# Side-chain swaps in a minibinder against a SpoIIAA-like protein

The target was a SpoIIAA-like protein from Cytophagales.

Target sequence: MSLIKIGDNKFYTISVSTEKNRAYLKIIGFWRTPEQVPDYINHWVSGVSKLKKGFTLLTDASEMKTHPKEVVKLHEQAQAILLKAGVSKVAEILKDDVAEMQLNAVAKTTQFPKKNFSTAAEAEAWLDL

Starting binder sequence: MKSEKAEELREIIKEKVKKAVKKMAGGDKTLLEKVMKKADKSLDSLDDVNDEEIEVLKAEDEVNWLVDLVKDYYKELKAAQ

Predicted complex (target, then binder):
């Protein structure tokens, strides 16, 4: 599978597959402030520009820790961009209970069309349906 | 070994959650116990957070945000009954 890398740093990776019409997000660790990830929103704008309406998203949040309130607002902003660009299904892989509660709350606020999974294999299979 | 700062924050959040949930539970000790067990397990997340990051989370509005997340779990658990 050929991936176009949009952003790659110690806090996240964002890649896209035009063949699958799918975005891939990995969230890593504790983001102290939005200033630690100054390109995050612009990377999403760039990433979705390579995708067609109806695209799917795989979010690997298995290494995500609790995020501060201002960073949680950044996740809401990113989800709004994805929704406007036409994301149709989102699979999230979650390990940490507080991170799961945070992303569930964000998804409820934005009406993000997501489902939680324990493994990447289950997540990918669901997205392929 | 767990950080003393992380354990302090854990206990602050647990006490605030317990007071709020106990009042809402109206004497339903089984529900209170379920919520507090989930909250305690969820706060294991703090074991991997360093002291600098704990200081970010100790701000009053961050603590209140985390307490609100756990309170919303209680509302969902009660609604499922």
């Amino acid at each position: 599978m050929s991936l176009i890398k949009i952003g790659d740093n110690k806090f996240y990776t964002i890649s896209v597959s035009t063949e699958k019409n799918r975005a891939y997000l990995k969230i890593i660790g504790f983001w102290r402030t939005p200033e630690q990830v100054p390109d995050y929103i612009n990377h999403w704008v760039s990433g979705v520009s390579k995708l067609k309406k109806g695209f799917t998203l795989l979010t690997d949040a298995s290494e995500m820790k609790t995020h501060p309130k201002e960073v949680v607002k950044l996740h809401e902003q990113a989800q709004a961009i994805l929704l406007k660009a036409g994301v149709s299904k989102v699979a999230e892989i979650l390990k940490d209970d507080v991170a799961e509660m945070q992303l569930n709350a964000v998804a409820k606020t934005t009406q993000f069309p997501k489902k939680n999974f324990s493994t990447a294999a289950e997540a990918e299979a669901w997205l392929d349906l | 070994m767990k950080s003393e700062k992380a354990e302090e924050l854990r206990e602050i959040i647990k006490e605030k959650v317990k007071k709020a949930v106990k009042k809402m539970a109206g004497g339903d000790k089984t529900l209170l116990e379920k919520v507090m067990k989930k909250a305690d397990k969820s706060l294991d997340s703090l074991d991997d957070v360093n002291d600098e990051e704990i200081e970010v989370l100790k701000a009053e509005d961050e603590v209140n945000w985390l307490v609100d997340l756990v309170k919303d779990y209680y509302k969902e658990l009660k609604a499922a009954q």

Every structure and every effect on binding described here was predicted by computation, not measured.

1. E76K, in helix 4 of the binder, gave a poorer predicted binder than the starting design. E76 had made no lasting contact with the target, and the variant could not be placed reliably. The reversed charge may have been unwelcome near the target's K108, but no modelled contact confirmed this.

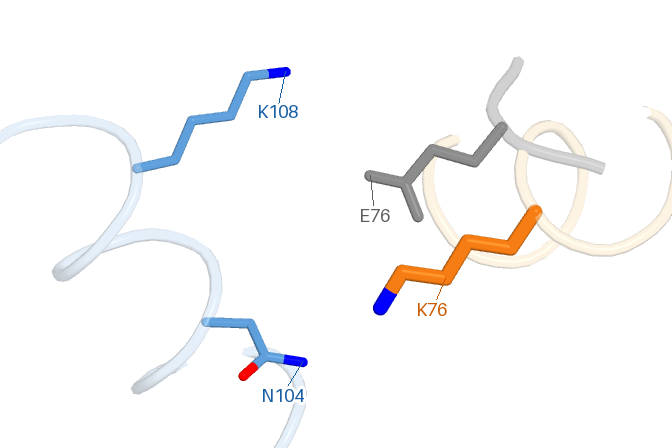
The E76K swap, with the old side chain in gray, the new one in orange, and target residues N104 and K108 in blue. Only one of the repeated predictions is pictured each time, with dashes for its possible hydrogen bonds; the text goes by what most predictions agree on, which may be fewer bonds.

2. Together, E52Q in helix 3 and E62W in helix 4 made a far poorer predicted binder. E52 had formed a salt bridge with the target's R32, while E62 had rested against target residues P68 and K69 and hydrogen-bonded to the K69 backbone. The variant had no dependable binding position, so either the lost charge or the bulky tryptophan could have been responsible.

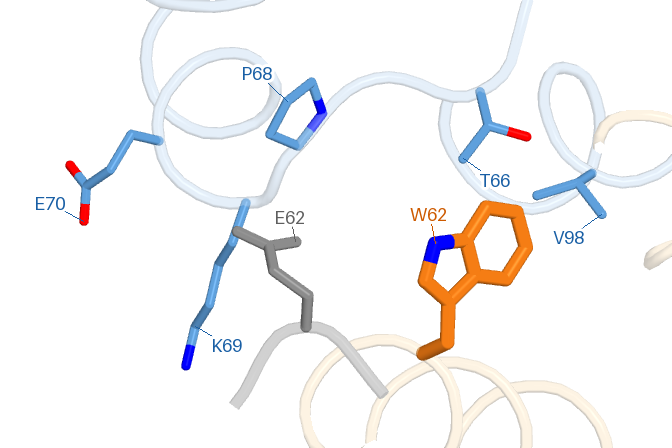
E62W, with the variant superimposed on the earlier design's pose, near target residues T66, P68, K69, E70 and V98.

3. With D48F in helix 2, the design was neither a better nor a poorer predicted binder. A salt bridge to the target's K65 gave way to packing against the same lysine. Contact with the lysine's hydrocarbon stem may have offset the lost charge pair. The starting design remained the running best.

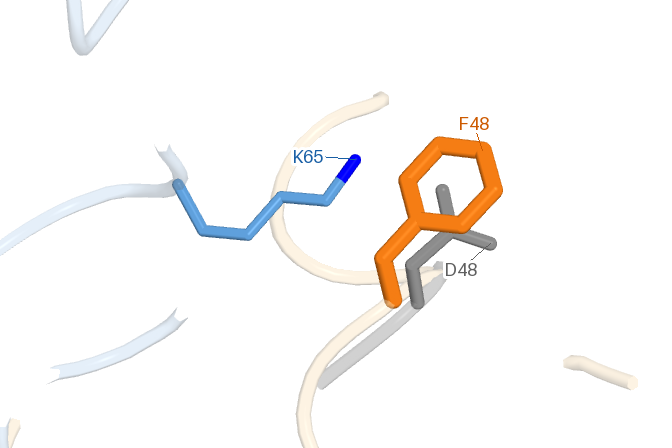
D48F beside the target's K65.

4. Combining S42R in helix 2 with E76W in helix 4 produced a poorer predicted binder. S42 had only grazed target residues D97, V98 and M101, and E76 had lacked a consistent partner. Both replacements were much larger, but the variant's placement was too uncertain for contacts to explain the result.

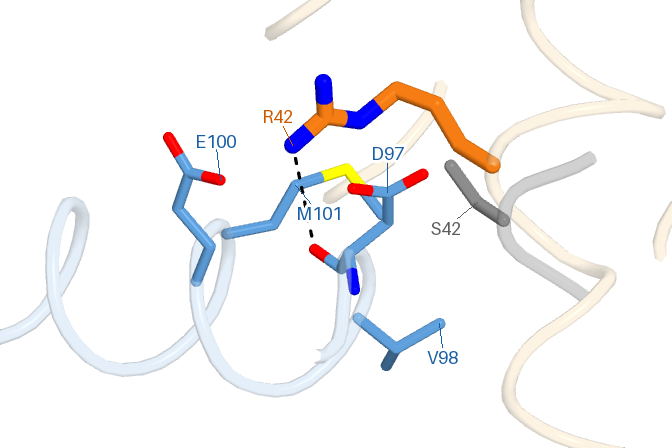
S42R with target residues D97, V98, E100 and M101.

5. The variant carrying E52H in helix 3 and L66P in helix 4 was a far poorer predicted binder. E52 had paired with the target's R32, and L66 had lightly touched its T66, V98 and Q102. No trustworthy arrangement emerged for the new complex. Proline lacks the backbone NH that a helix uses for hydrogen bonding, so damage to helix 4 was a plausible cause, though the swaps were not separated.

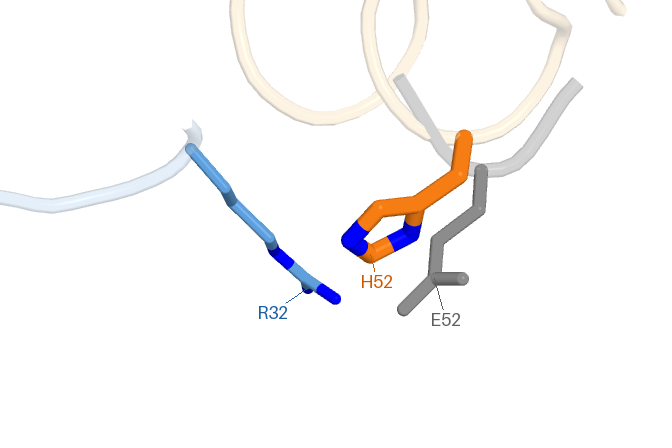
E52H near the target's R32, with the variant overlaid on the earlier design's pose.

6. V70F, in helix 4, yielded a far better predicted binder and became the running best. The valine had made no sustained contact, whereas the phenylalanine reached M101 on a target helix. The binder's L69 also settled against the target's Q102, although binder residues S45 and V49 lost their packing with target residues V98 and F30, respectively. Methionine's flexible, sulfur-containing chain sits well against aromatic rings, which probably explained the gain.

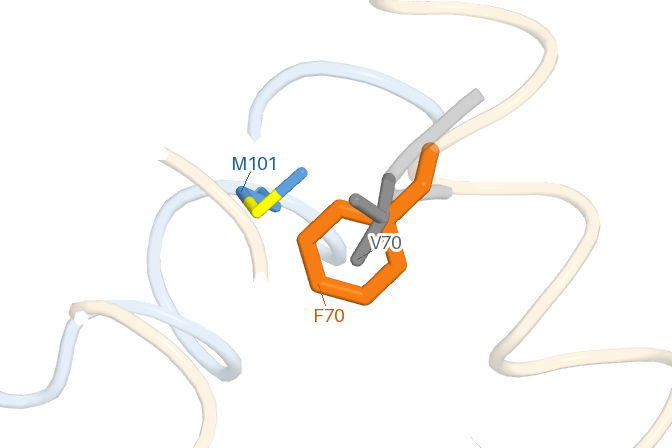
V70F next to the target's M101.

7. The swap W65Y, also in helix 4, made a better predicted binder and was carried forward with F70. Tryptophan had lain against target residues K69 and V72. Tyrosine kept those contacts and added the target's Q102, suggesting that the smaller ring fitted more comfortably between these parts of the surface.

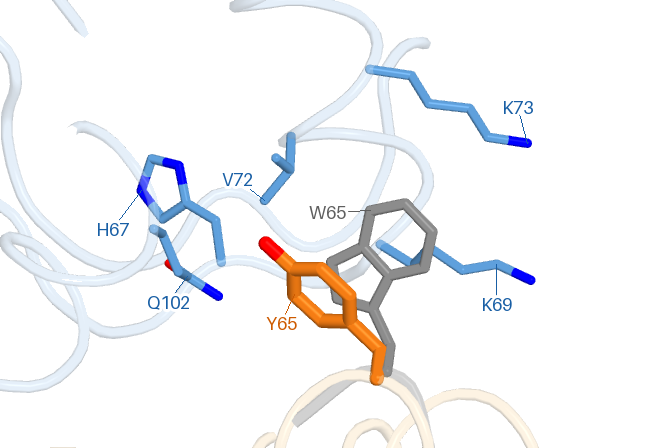
W65Y among target residues H67, K69, V72, K73 and Q102.

8. D48N in helix 2 and E62N in helix 4 jointly gave a better predicted binder, and both entered the running best. D48 had formed a salt bridge with the target's K65 but also sat near its negatively charged D96; neutral N48 made a backbone hydrogen bond to K65 instead. N62 preserved the contact with the target's P68 and the hydrogen bond to its K69 backbone, though packing with K69 was lost, as was a salt bridge from the binder's D61 to that lysine. Shedding negative charge or shortening residue 62 may have helped, but neither swap could be credited alone.

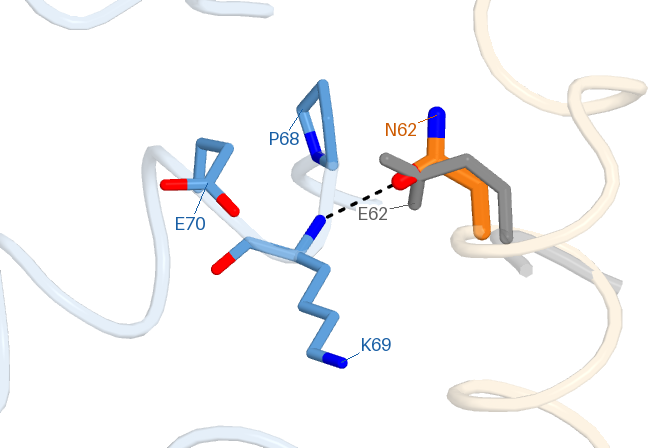
E62N alongside target residues P68, K69 and E70.

9. Pairing L46V in helix 2 with E52S in helix 3 left an about equally good predicted binder, so neither was kept. Residue 46 lost its faint contact with the target's T66, and S52 hydrogen-bonded to the target's R32, which E52 by now only brushed. The binder's S45 gained contacts with target residues D97 and V98, while its L57 parted from the target's P68. These changes appeared to balance.

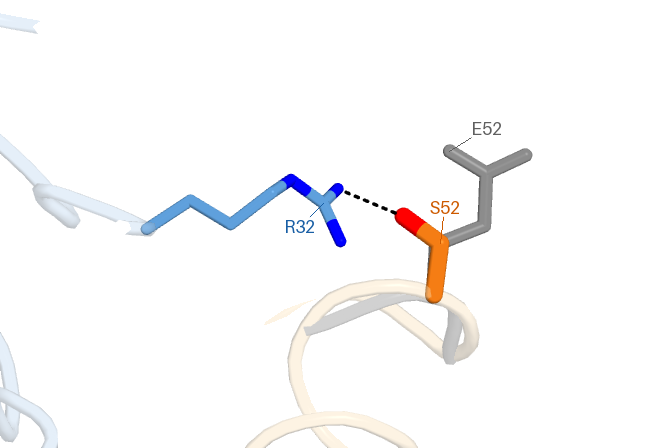
E52S and the target's R32.

10. L43P in helix 2, made alongside E52M in helix 3, resulted in a far poorer predicted binder. Residue 43 lost a marginal contact with the target's V98, and methionine skimmed the target's R32 much as glutamate had. The binder's K38 replaced its K41 as the salt-bridge partner of target D97, and contacts around target K65 shifted. Since position 52 had just tolerated serine, distortion of helix 2 by proline seemed the likelier cause.

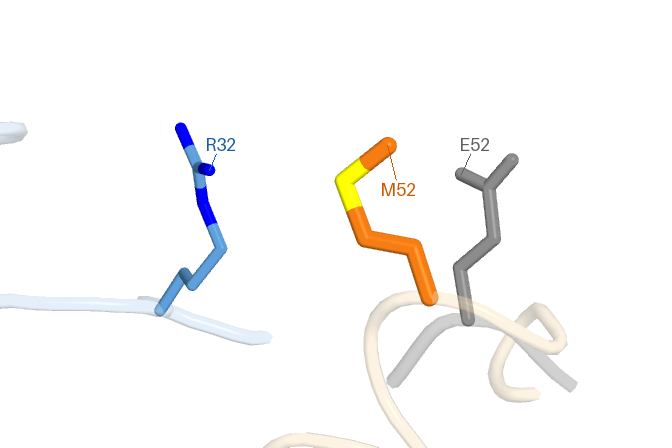
E52M beside target residue R32.

11. Swapping in S42M in helix 2 and E53D in helix 3 led to a poorer predicted binder. M42 pressed against target residues D97 and M101, which serine had scarcely reached, and D53 stayed on the target's F30 while adding a salt bridge to its R32. However, the binder's K38 lost its contact with M101, and its K41 lost the salt bridge to D97. The new contacts may have displaced more useful ones, though each swap's share was unknown.

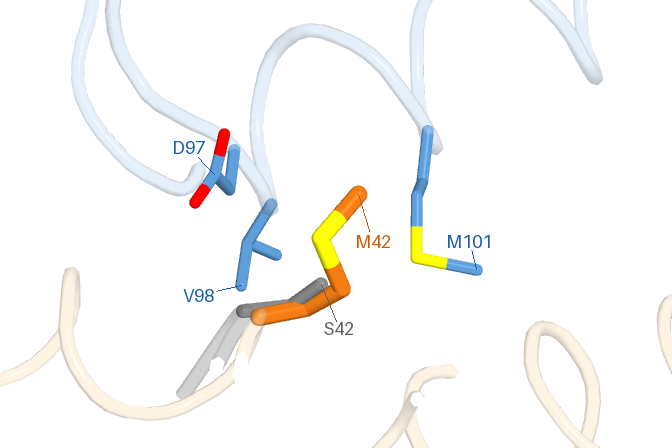
S42M with target residues D97, V98 and M101.

12. N48E, in helix 2, gave a predicted binder on a par with the running best and was not retained. The backbone hydrogen bond to the target's K65 was exchanged for packing and a salt bridge, and the binder's S45 gained contacts with target residues D97 and V98. Restoring a negative charge had no clear cost, hinting that variant 8 owed more to E62N than to neutralizing position 48.

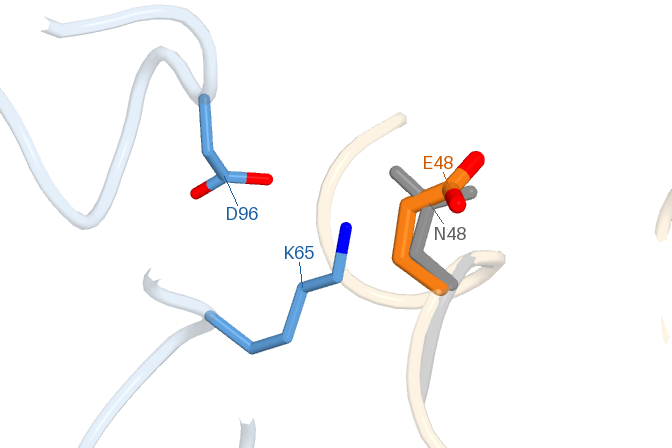
N48E near target residues K65 and D96.

13. With both S45N and N48Y in helix 2, the design became a far poorer predicted binder. N45 kept serine's hydrogen bond to the target's D96 and also leaned against that residue, while Y48 retained the backbone hydrogen bond to the target's K65. Binder residues S42 and L66 even gained contacts with target residues D97 and T66, respectively. The contacts did not account for the drop.

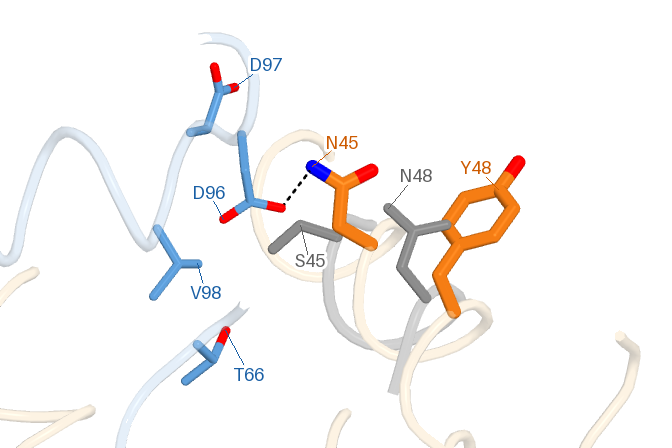
S45N and N48Y with target residues T66, D96, D97 and V98.

14. After E76D in helix 4, the design was about as good a predicted binder as before, and glutamate stayed. In the running best, E76 formed a salt bridge with the target's K108, and the shorter aspartate did too. Taken with variant 1, this suggested that charge mattered more than length here.

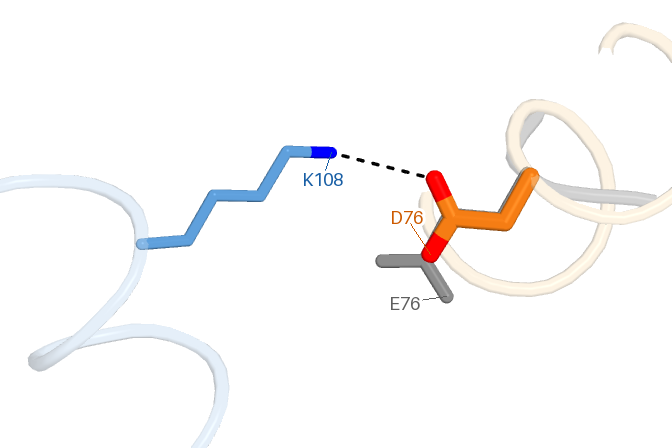
E76D next to the target's K108.

15. N48Y alone, in helix 2, made a comparable predicted binder and was set aside. Tyrosine lay against the target's K65 in place of the backbone hydrogen bond, and the binder's S45 gained contacts with the target's V98. This tolerance pointed to S45N, alone or in combination with Y48, as the problem in variant 13. Perhaps the space beside the target's D96 suited only a small side chain.

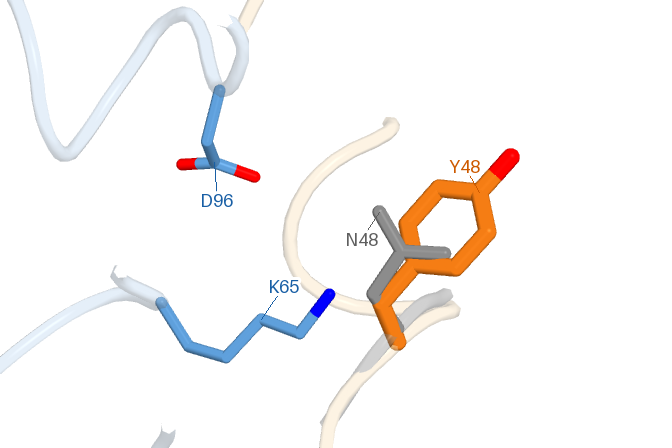
N48Y beside target residues K65 and D96.

16. E53V, in helix 3, produced a far poorer predicted binder. Valine kept glutamate's contact with the target's F30 and added its R32, while the binder's N48 lost the backbone hydrogen bond to target K65. That bond had disappeared harmlessly in other variants, so the contacts explained little. Valine, like the aspartate in variant 11, is shorter than glutamate and less suited to a helix, which may have mattered.

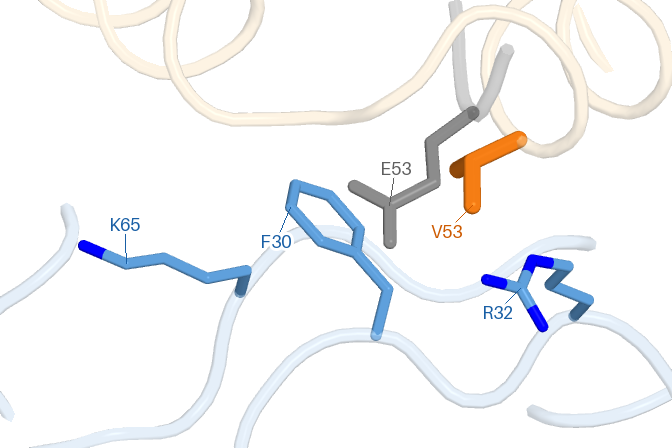
E53V with target residues F30, R32 and K65.

The best design overall was variant 8, which carried D48N, E62N, W65Y and V70F. It was a far better predicted binder than the starting design, and its interface was modelled with confidence.

Final binder sequence: MKSEKAEELREIIKEKVKKAVKKMAGGDKTLLEKVMKKADKSLDSLDNVNDEEIEVLKAEDNVNYLVDLFKDYYKELKAAQ

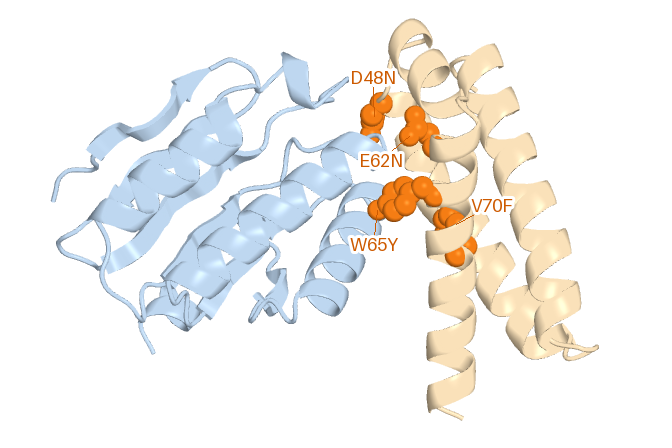
The whole final complex, with the target in pale blue, the binder in pale orange, and side chains that differ from the start as orange spheres.

Against this target, the predictions favored aromatic and nonpolar side chains along binder helix 4: phenylalanine at 70 against the target's M101, leucine at 69 against its M101 and Q102, and tyrosine at 65 against its K69, V72 and Q102. On the same helix, they appeared to favor a compact hydrogen-bonding residue at 62 for the target's K69 backbone, and an acid at 76 for its K108.

In helix 3, the binder's E53, V56 and L57 covered the target's loop residues around F30 and P68, with glutamate preferred at 53. In helix 2, the predictions favored a small hydrogen-bonding serine at 45 for the target's D96, while the binder's K38 and K41 met target residues M101 and D97. Position 48 accepted acidic, amide and aromatic side chains alike.

The predictions disfavored lysine at 76 and valine at 53. Less certainly, because the evidence came from paired swaps, they also disfavored proline within the helices and larger side chains at 42, 45 and 62. Additional contacts alone did not reliably make a better predicted binder.